Scientist: The target is the bromodomain of Bromodomain-containing factor 1 from Saccharomyces cerevisiae.

Target sequence: KRLQQAMKFCQSVLKELMAKKHASYNYPFLEPVDPVSMNLPTYFDYVKEPMDLGTIAKKLNDWQYQTMEDFERDVRLVFKNCYTFNPDGTIVNMMGHRLEEVFNSKWADR

Starting minibinder: MEYYTKEEVAEEIIKGALSPKDEDKYRKAARKFAYLVNNGEVEVFEKLAEKLSDEQKENFEEFINDFYKAVAEILE

A model of the two together, with the target as the first chain:
Amino acid sequence: KRLQQAMKFCQSVLKELMAKKHASYNYPFLEPVDPVSMNLPTYFDYVKEPMDLGTIAKKLNDWQYQTMEDFERDVRLVFKNCYTFNPDGTIVNMMGHRLEEVFNSKWADR
Amino acid sequence: MEYYTKEEVAEEIIKGALSPKDEDKYRKAARKFAYLVNNGEVEVFEKLAEKLSDEQKENFEEFINDFYKAVAEILE
């Protein structure tokens, strides 16, 4: 019962992150990075644990998170991977920071 | 596994940019374009643009304008 309420809150946060309202900056994070088709041959040298919002959505739907903190860890990993691969001042890095601001704002209501 | 060249990625970007009614394809093109810009590799489009019709060039320019409009919103 409390777990169901916690996971409903996580679903609402994820829905916000993926919403059309944020479409200007959320699109790099909606699906896994595909280094082959994107010409990013060094991606897996930098990012050892890939994560994206689509995968998080599937994990939520499949009840793979035991706590809200497990969900938060995956969301933070999306952004950590972004900053690891994309240096400060680059466009994809800026998109990540902007979307993480949305996450931080919503996460404060937990 | 054989990685796409930046020229092959650019060709895929153009295909998506010229399909604005296919929101998924357009969005995926924007994502690939963001990484090319991120890496300073946009010169690849100079030769490819020469092969486009006038209408295709206009549509591709609209895609580029949409992209940088979104970037400007992030900087606000």

All structures and outcomes here are computed predictions, with no experimental check.

What does R31K, in the binder's second helix, do?

Colleague: It is predicted to strengthen binding, and becomes the running best. Like arginine, lysine lies against target Y27, P28, V33 and M38 and hydrogen-bonds to the backbone of P28, E31 and P32. It adds a salt bridge to target E31, and binder D24 no longer sits near that like charge. Better charge pairing probably explains the gain.

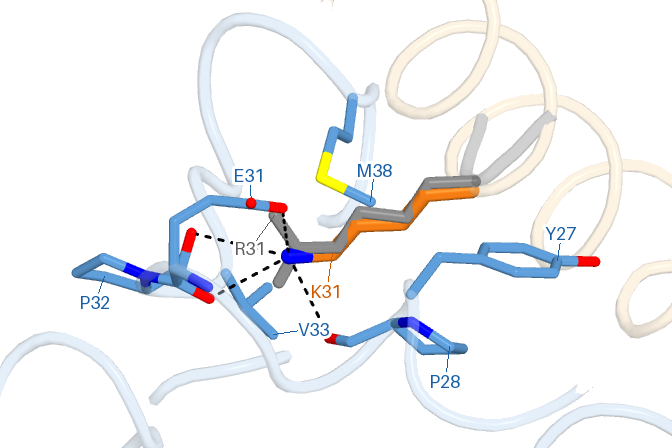
R31K beside target Y27, P28, E31, P32, V33 and M38, with the old side chain gray, the new one orange and target residues blue. The close-ups each come from a single predicted structure, whose polar contacts are dashed; the text counts only contacts that most of the models share.

Scientist: With K31 carried forward, what about Y35M, a turn along the helix?

Colleague: Predicted affinity is lower. The tyrosine nestles among target M38, L40, F85 and V92, whereas methionine reaches only L40 and F85. A thin, flexible chain seems to fill this hydrophobic pocket less well than a broad ring. Y35 stays.

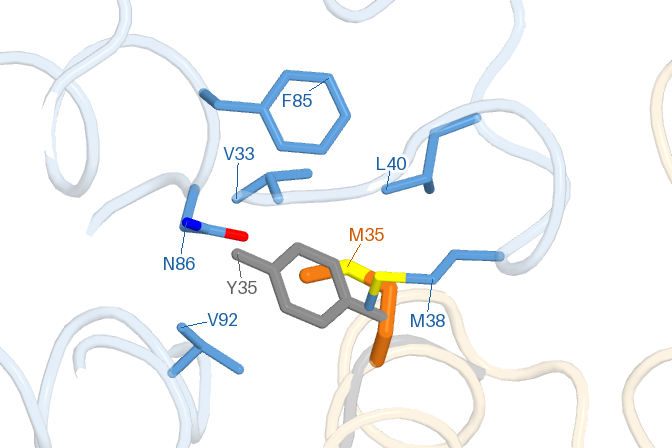
Y35M with target V33, M38, L40, F85, N86 and V92.

Scientist: And K31F in the binder?

Colleague: That design is far less likely to bind, by the model. Phenylalanine still meets target Y27, P28 and M38, but it loses V33, and its ring can form neither the backbone hydrogen bonds nor the salt bridge. Binder K28 now pairs with target E31, and binder Y35 hydrogen-bonds to target N86, yet these apparently cannot replace lysine's polar network.

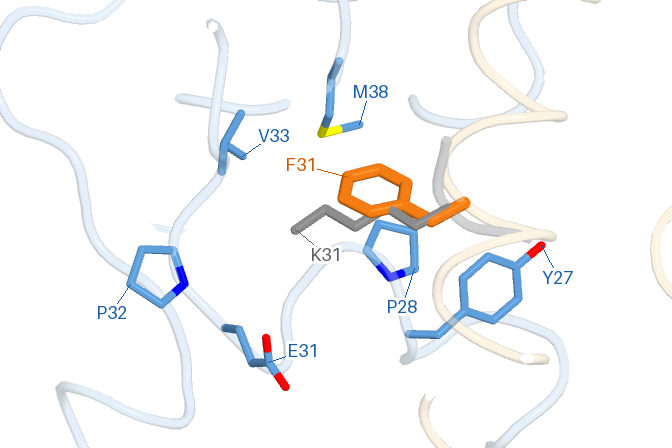
K31F with target Y27, P28, E31, P32, V33 and M38.

Scientist: How does I74V, in the binder's fourth helix, fare?

Colleague: Predicted affinity is about the same, so the running best keeps I74. Valine is a carbon shorter but still rests on target Y25, M94 and M95, and the hydrogen bond from its backbone to target R98 survives. Elsewhere, binder N38 loses its packing against target V92, at no evident cost.

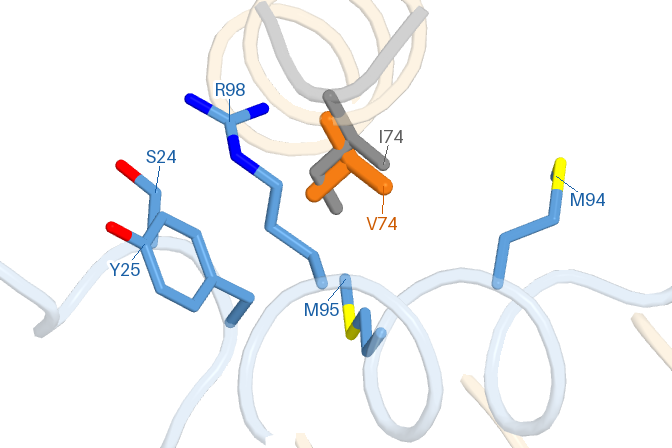
I74V with target S24, Y25, M94, M95 and R98.

Scientist: What happens with A34M, in the binder's second helix?

Colleague: The swap is expected to reduce affinity, and is dropped. Alanine only grazes target V92, while methionine presses against P28, I91, V92 and M95. But its neighbors give up contacts: binder K31 loses its hydrogen bond to the target P32 backbone, binder V37 leaves target I91, and binder N38 loses its bond to target N86. The larger side chain may wedge the helix out of place, so extra contact at one position can cost more nearby.

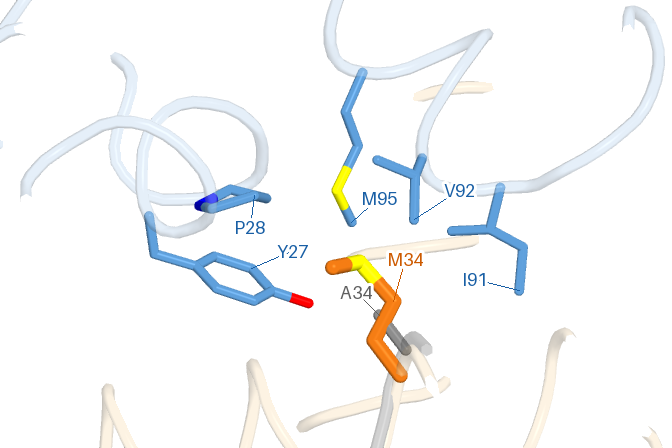
A34M with target Y27, P28, I91, V92 and M95.

Scientist: And Y68W, in the binder's fourth helix?

Colleague: The design is about as likely to bind as the running best, by the model. Tyrosine just brushes target I91, and the larger tryptophan settles against it. That added contact brings no clear benefit, perhaps because binder V37, F67 and V71 already cover I91. Y68 remains.

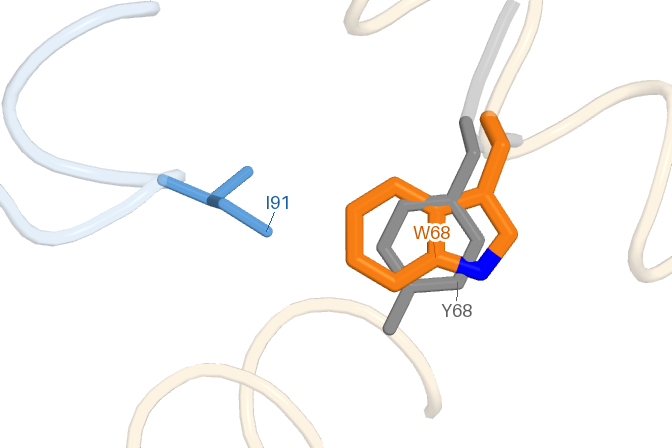
Y68W with target I91.

Scientist: What does V9Q do in the binder's first helix?

Colleague: It is predicted to weaken binding sharply. Valine sits against target M38 and N39. Glutamine keeps touching M38 and adds a hydrogen bond to its backbone, but loses N39. The site may suit a compact nonpolar group, since a polar amide must shed water to tuck in, though the contacts alone hardly explain so large a drop. V9 is retained.

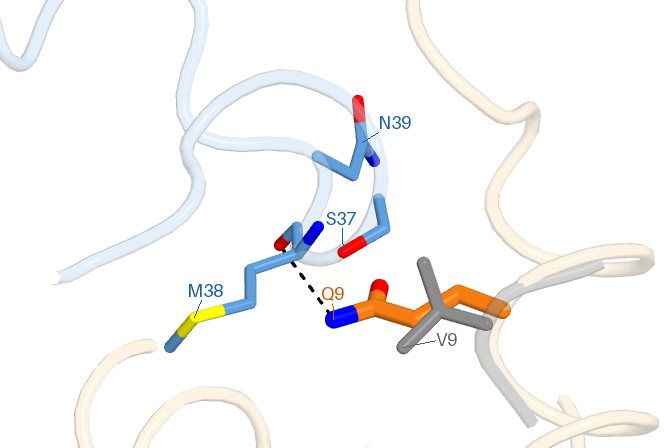
V9Q with target S37, M38 and N39.

Scientist: How about M1R, at the binder's N-terminus?

Colleague: Predicted affinity holds level, and M1 stays. Both methionine and arginine lean on target V36. Arginine's hydrocarbon stem can presumably stand in for methionine, while its charge finds no partner on the target.

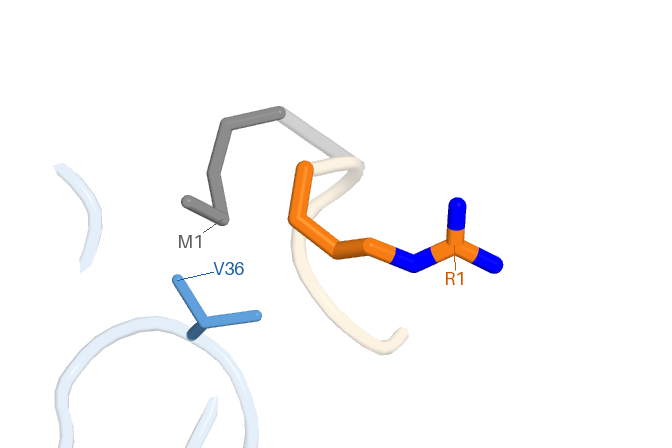
M1R with target V36.

Scientist: And T5N, in the same binder loop?

Colleague: No real change in affinity is expected. Threonine and asparagine each make only glancing contact with target N39, so exchanging one small polar residue for another leaves the interface much as it was. The running best keeps T5.

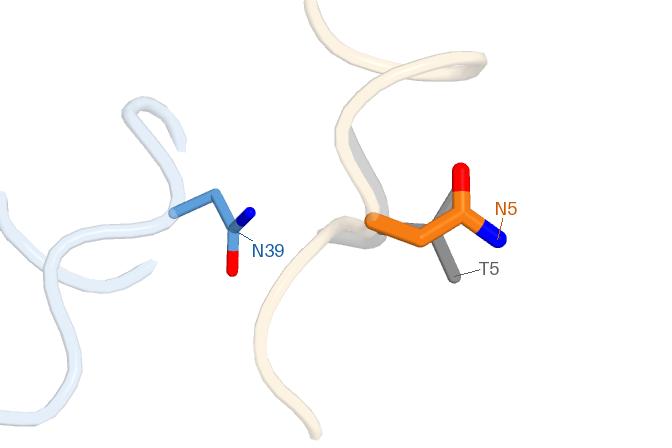
T5N with target N39.

Scientist: What comes of K31Y in the binder?

Colleague: Predicted affinity is much lower, so K31 stays. Tyrosine lies against target Y27, P28 and M38 and hydrogen-bonds to the P28 backbone. It gives up V33, the bonds to the E31 and P32 backbone, and the salt bridge. Binder K28 again pairs with target E31, while binder D24 comes back near that negative charge. Taken with phenylalanine, this suggests that the site needs a flexible, positive donor able to reach the loop's carbonyls, and a hydroxyl on a rigid ring falls short.

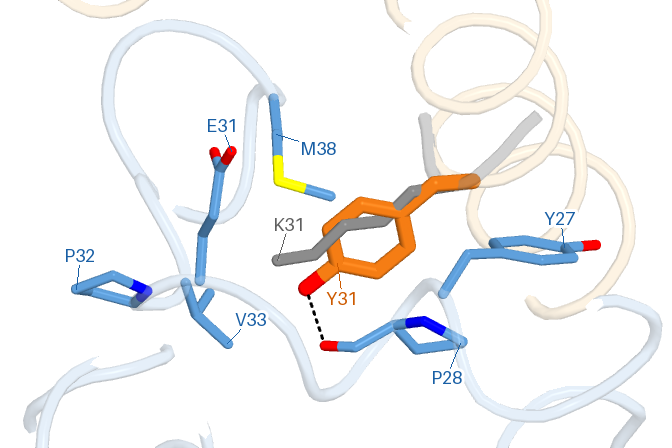
K31Y with target Y27, P28, E31, P32, V33 and M38.

Scientist: What about M1I at the start of the binder?

Colleague: The swap is predicted to leave binding essentially unchanged, and is not adopted. Isoleucine barely reaches target V36, where methionine rests against it. With arginine also neutral here, this terminal contact appears to contribute little.

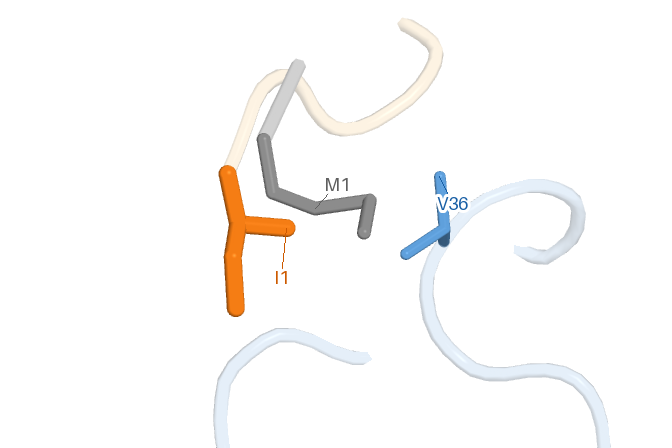
M1I with target V36.

Scientist: How does Y35I fare in the binder's second helix?

Colleague: By the model, this design is much less likely to bind. Isoleucine retains only target M38, abandoning L40, F85 and V92. Binder V9 also loses target N39, and binder K31 loses its bond to the target P32 backbone. Being hydrophobic is evidently not enough, and reach seems to matter: the short, branched isoleucine does worse than the longer methionine, and both trail tyrosine, which stays.

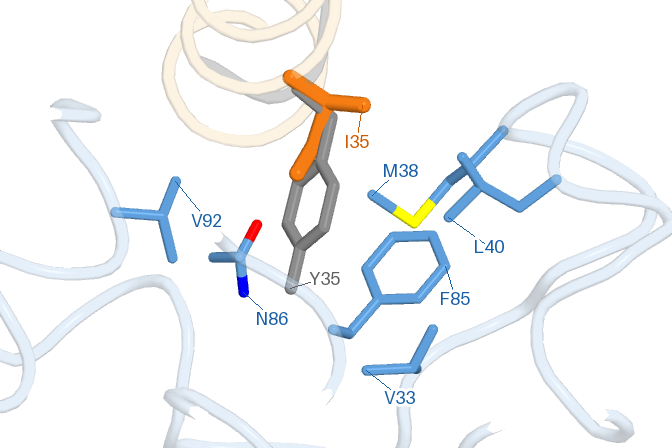
Y35I with target V33, M38, L40, F85, N86 and V92.

Scientist: And Y3S, in the binder's N-terminal loop?

Colleague: That is expected to reduce affinity. In the running best, the tyrosine spreads across target P35, V36, L40 and P41, whereas serine merely skims V36. Aromatic rings stack well on prolines, and serine is probably too small to cover this nonpolar patch. Y3 is kept.

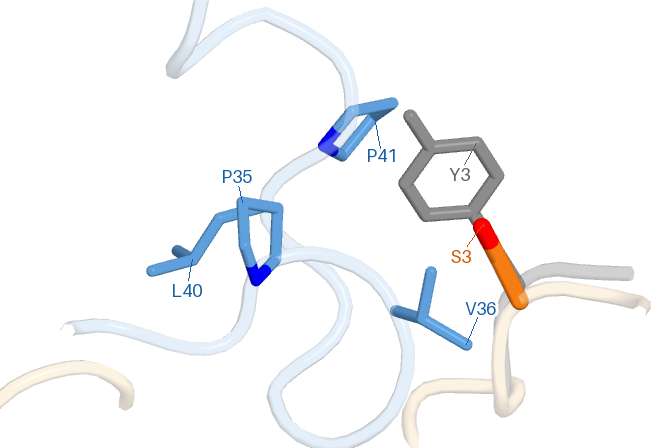
Y3S with target P35, V36, L40 and P41.

Scientist: What does N38D do in the binder's second helix?

Colleague: It is expected to enhance affinity, and the design becomes the running best. Asparagine hydrogen-bonds to target N86 and the I91 backbone, and sits against T90 and V92. Aspartate gives up the N86 bond, sits against T90 and I91, and hydrogen-bonds to the backbone of both I91 and V92. Those residues begin a target helix, where backbone NH groups lack their usual partners. A negative carboxylate is well suited to capping such a helix end, which may outweigh the lost bond.

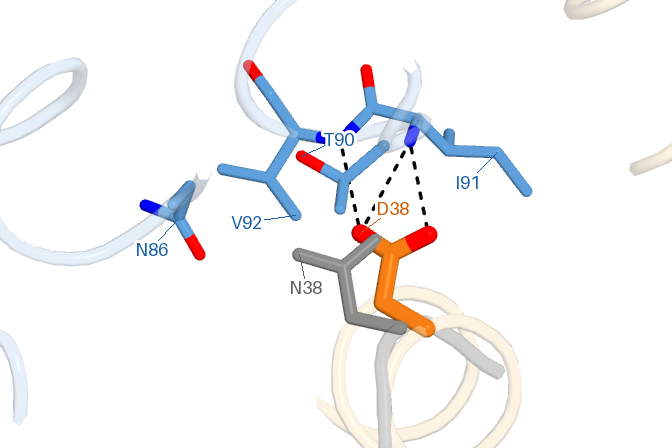
N38D with target N86, T90, I91 and V92.

Scientist: With K31 and D38 both in the binder, what does I74V do?

Colleague: Once again, predicted affinity barely moves. Valine keeps the contacts with target Y25, M94 and M95 and the hydrogen bond to R98, and now rests against R98 too. Elsewhere, binder R27 loses its salt bridge to target E31. Either branched side chain seems adequate in both backgrounds, and I74 stays.

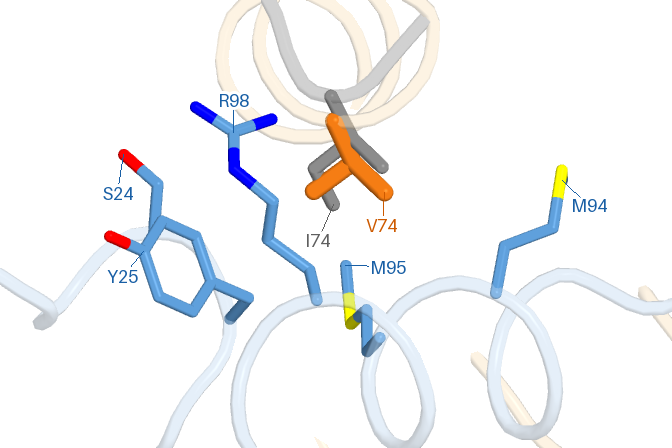
I74V with target S24, Y25, M94, M95 and R98.

Scientist: And D38F in the binder?

Colleague: It is predicted to weaken binding greatly. Phenylalanine lies against target P87 and T90, losing the contact with I91 and the hydrogen bonds to the I91 and V92 backbone. Binder V37 also leaves target I91, and binder E23 loses its salt bridge to target K20. A bulky ring cannot cap the helix as asparagine or aspartate can, which likely accounts for much of the loss. D38 remains.

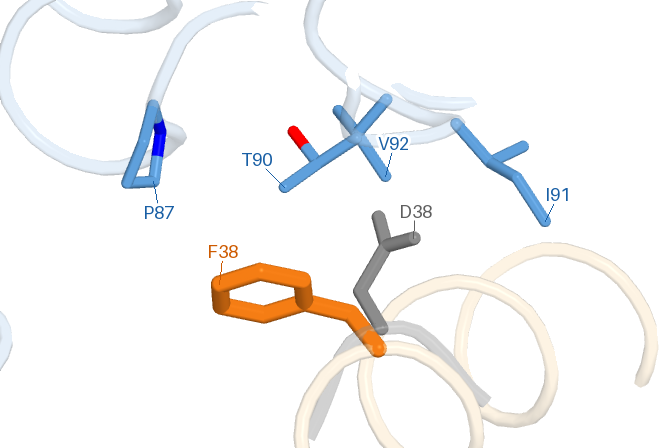
D38F with target P87, T90, I91 and V92.

Scientist: Which design is best overall?

Colleague: The one carrying R31K and N38D. It is far more likely to bind than the starting design, by the model, and its interface is predicted with confidence.

Final sequence: MEYYTKEEVAEEIIKGALSPKDEDKYRKAAKKFAYLVDNGEVEVFEKLAEKLSDEQKENFEEFINDFYKAVAEILE

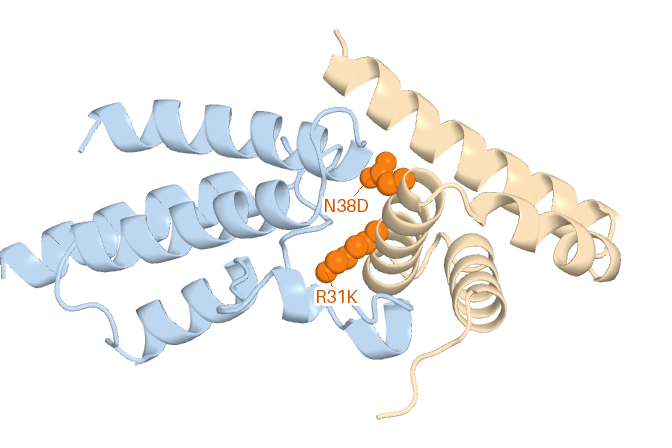
The final complex, with the target pale blue, the binder pale orange and the side chains that differ from the start as orange spheres.

Scientist: So what does this target want from a binder?

Colleague: The predictions favor a second helix with polar anchors on either side of an aromatic one. At binder position 31 they favor lysine, which bonds to the backbone of target P28, E31 and P32 and pairs with the charge of E31. At binder 35 they favor tyrosine, spanning target M38, L40, F85 and V92. At binder 38 they favor a small hydrogen-bond acceptor, aspartate over asparagine, against the backbone of target I91 and V92.

Around that core, they favor binder Y3 over the target's P35 and P41 patch, the compact V9 against target M38 and N39, and the small alanine at binder 34. The fourth helix adds hydrophobic cover for target Y25, I91, M94 and M95, with isoleucine or valine serving equally at binder 74. Binder positions 1, 5 and 68 tolerate the swaps tried.

The predictions argue against aromatic rings at binder 31 or 38, methionine or isoleucine at 35, serine at 3, glutamine at 9 and added bulk at 34. In these models, a new contact is a poor trade when it disturbs the anchors already in place.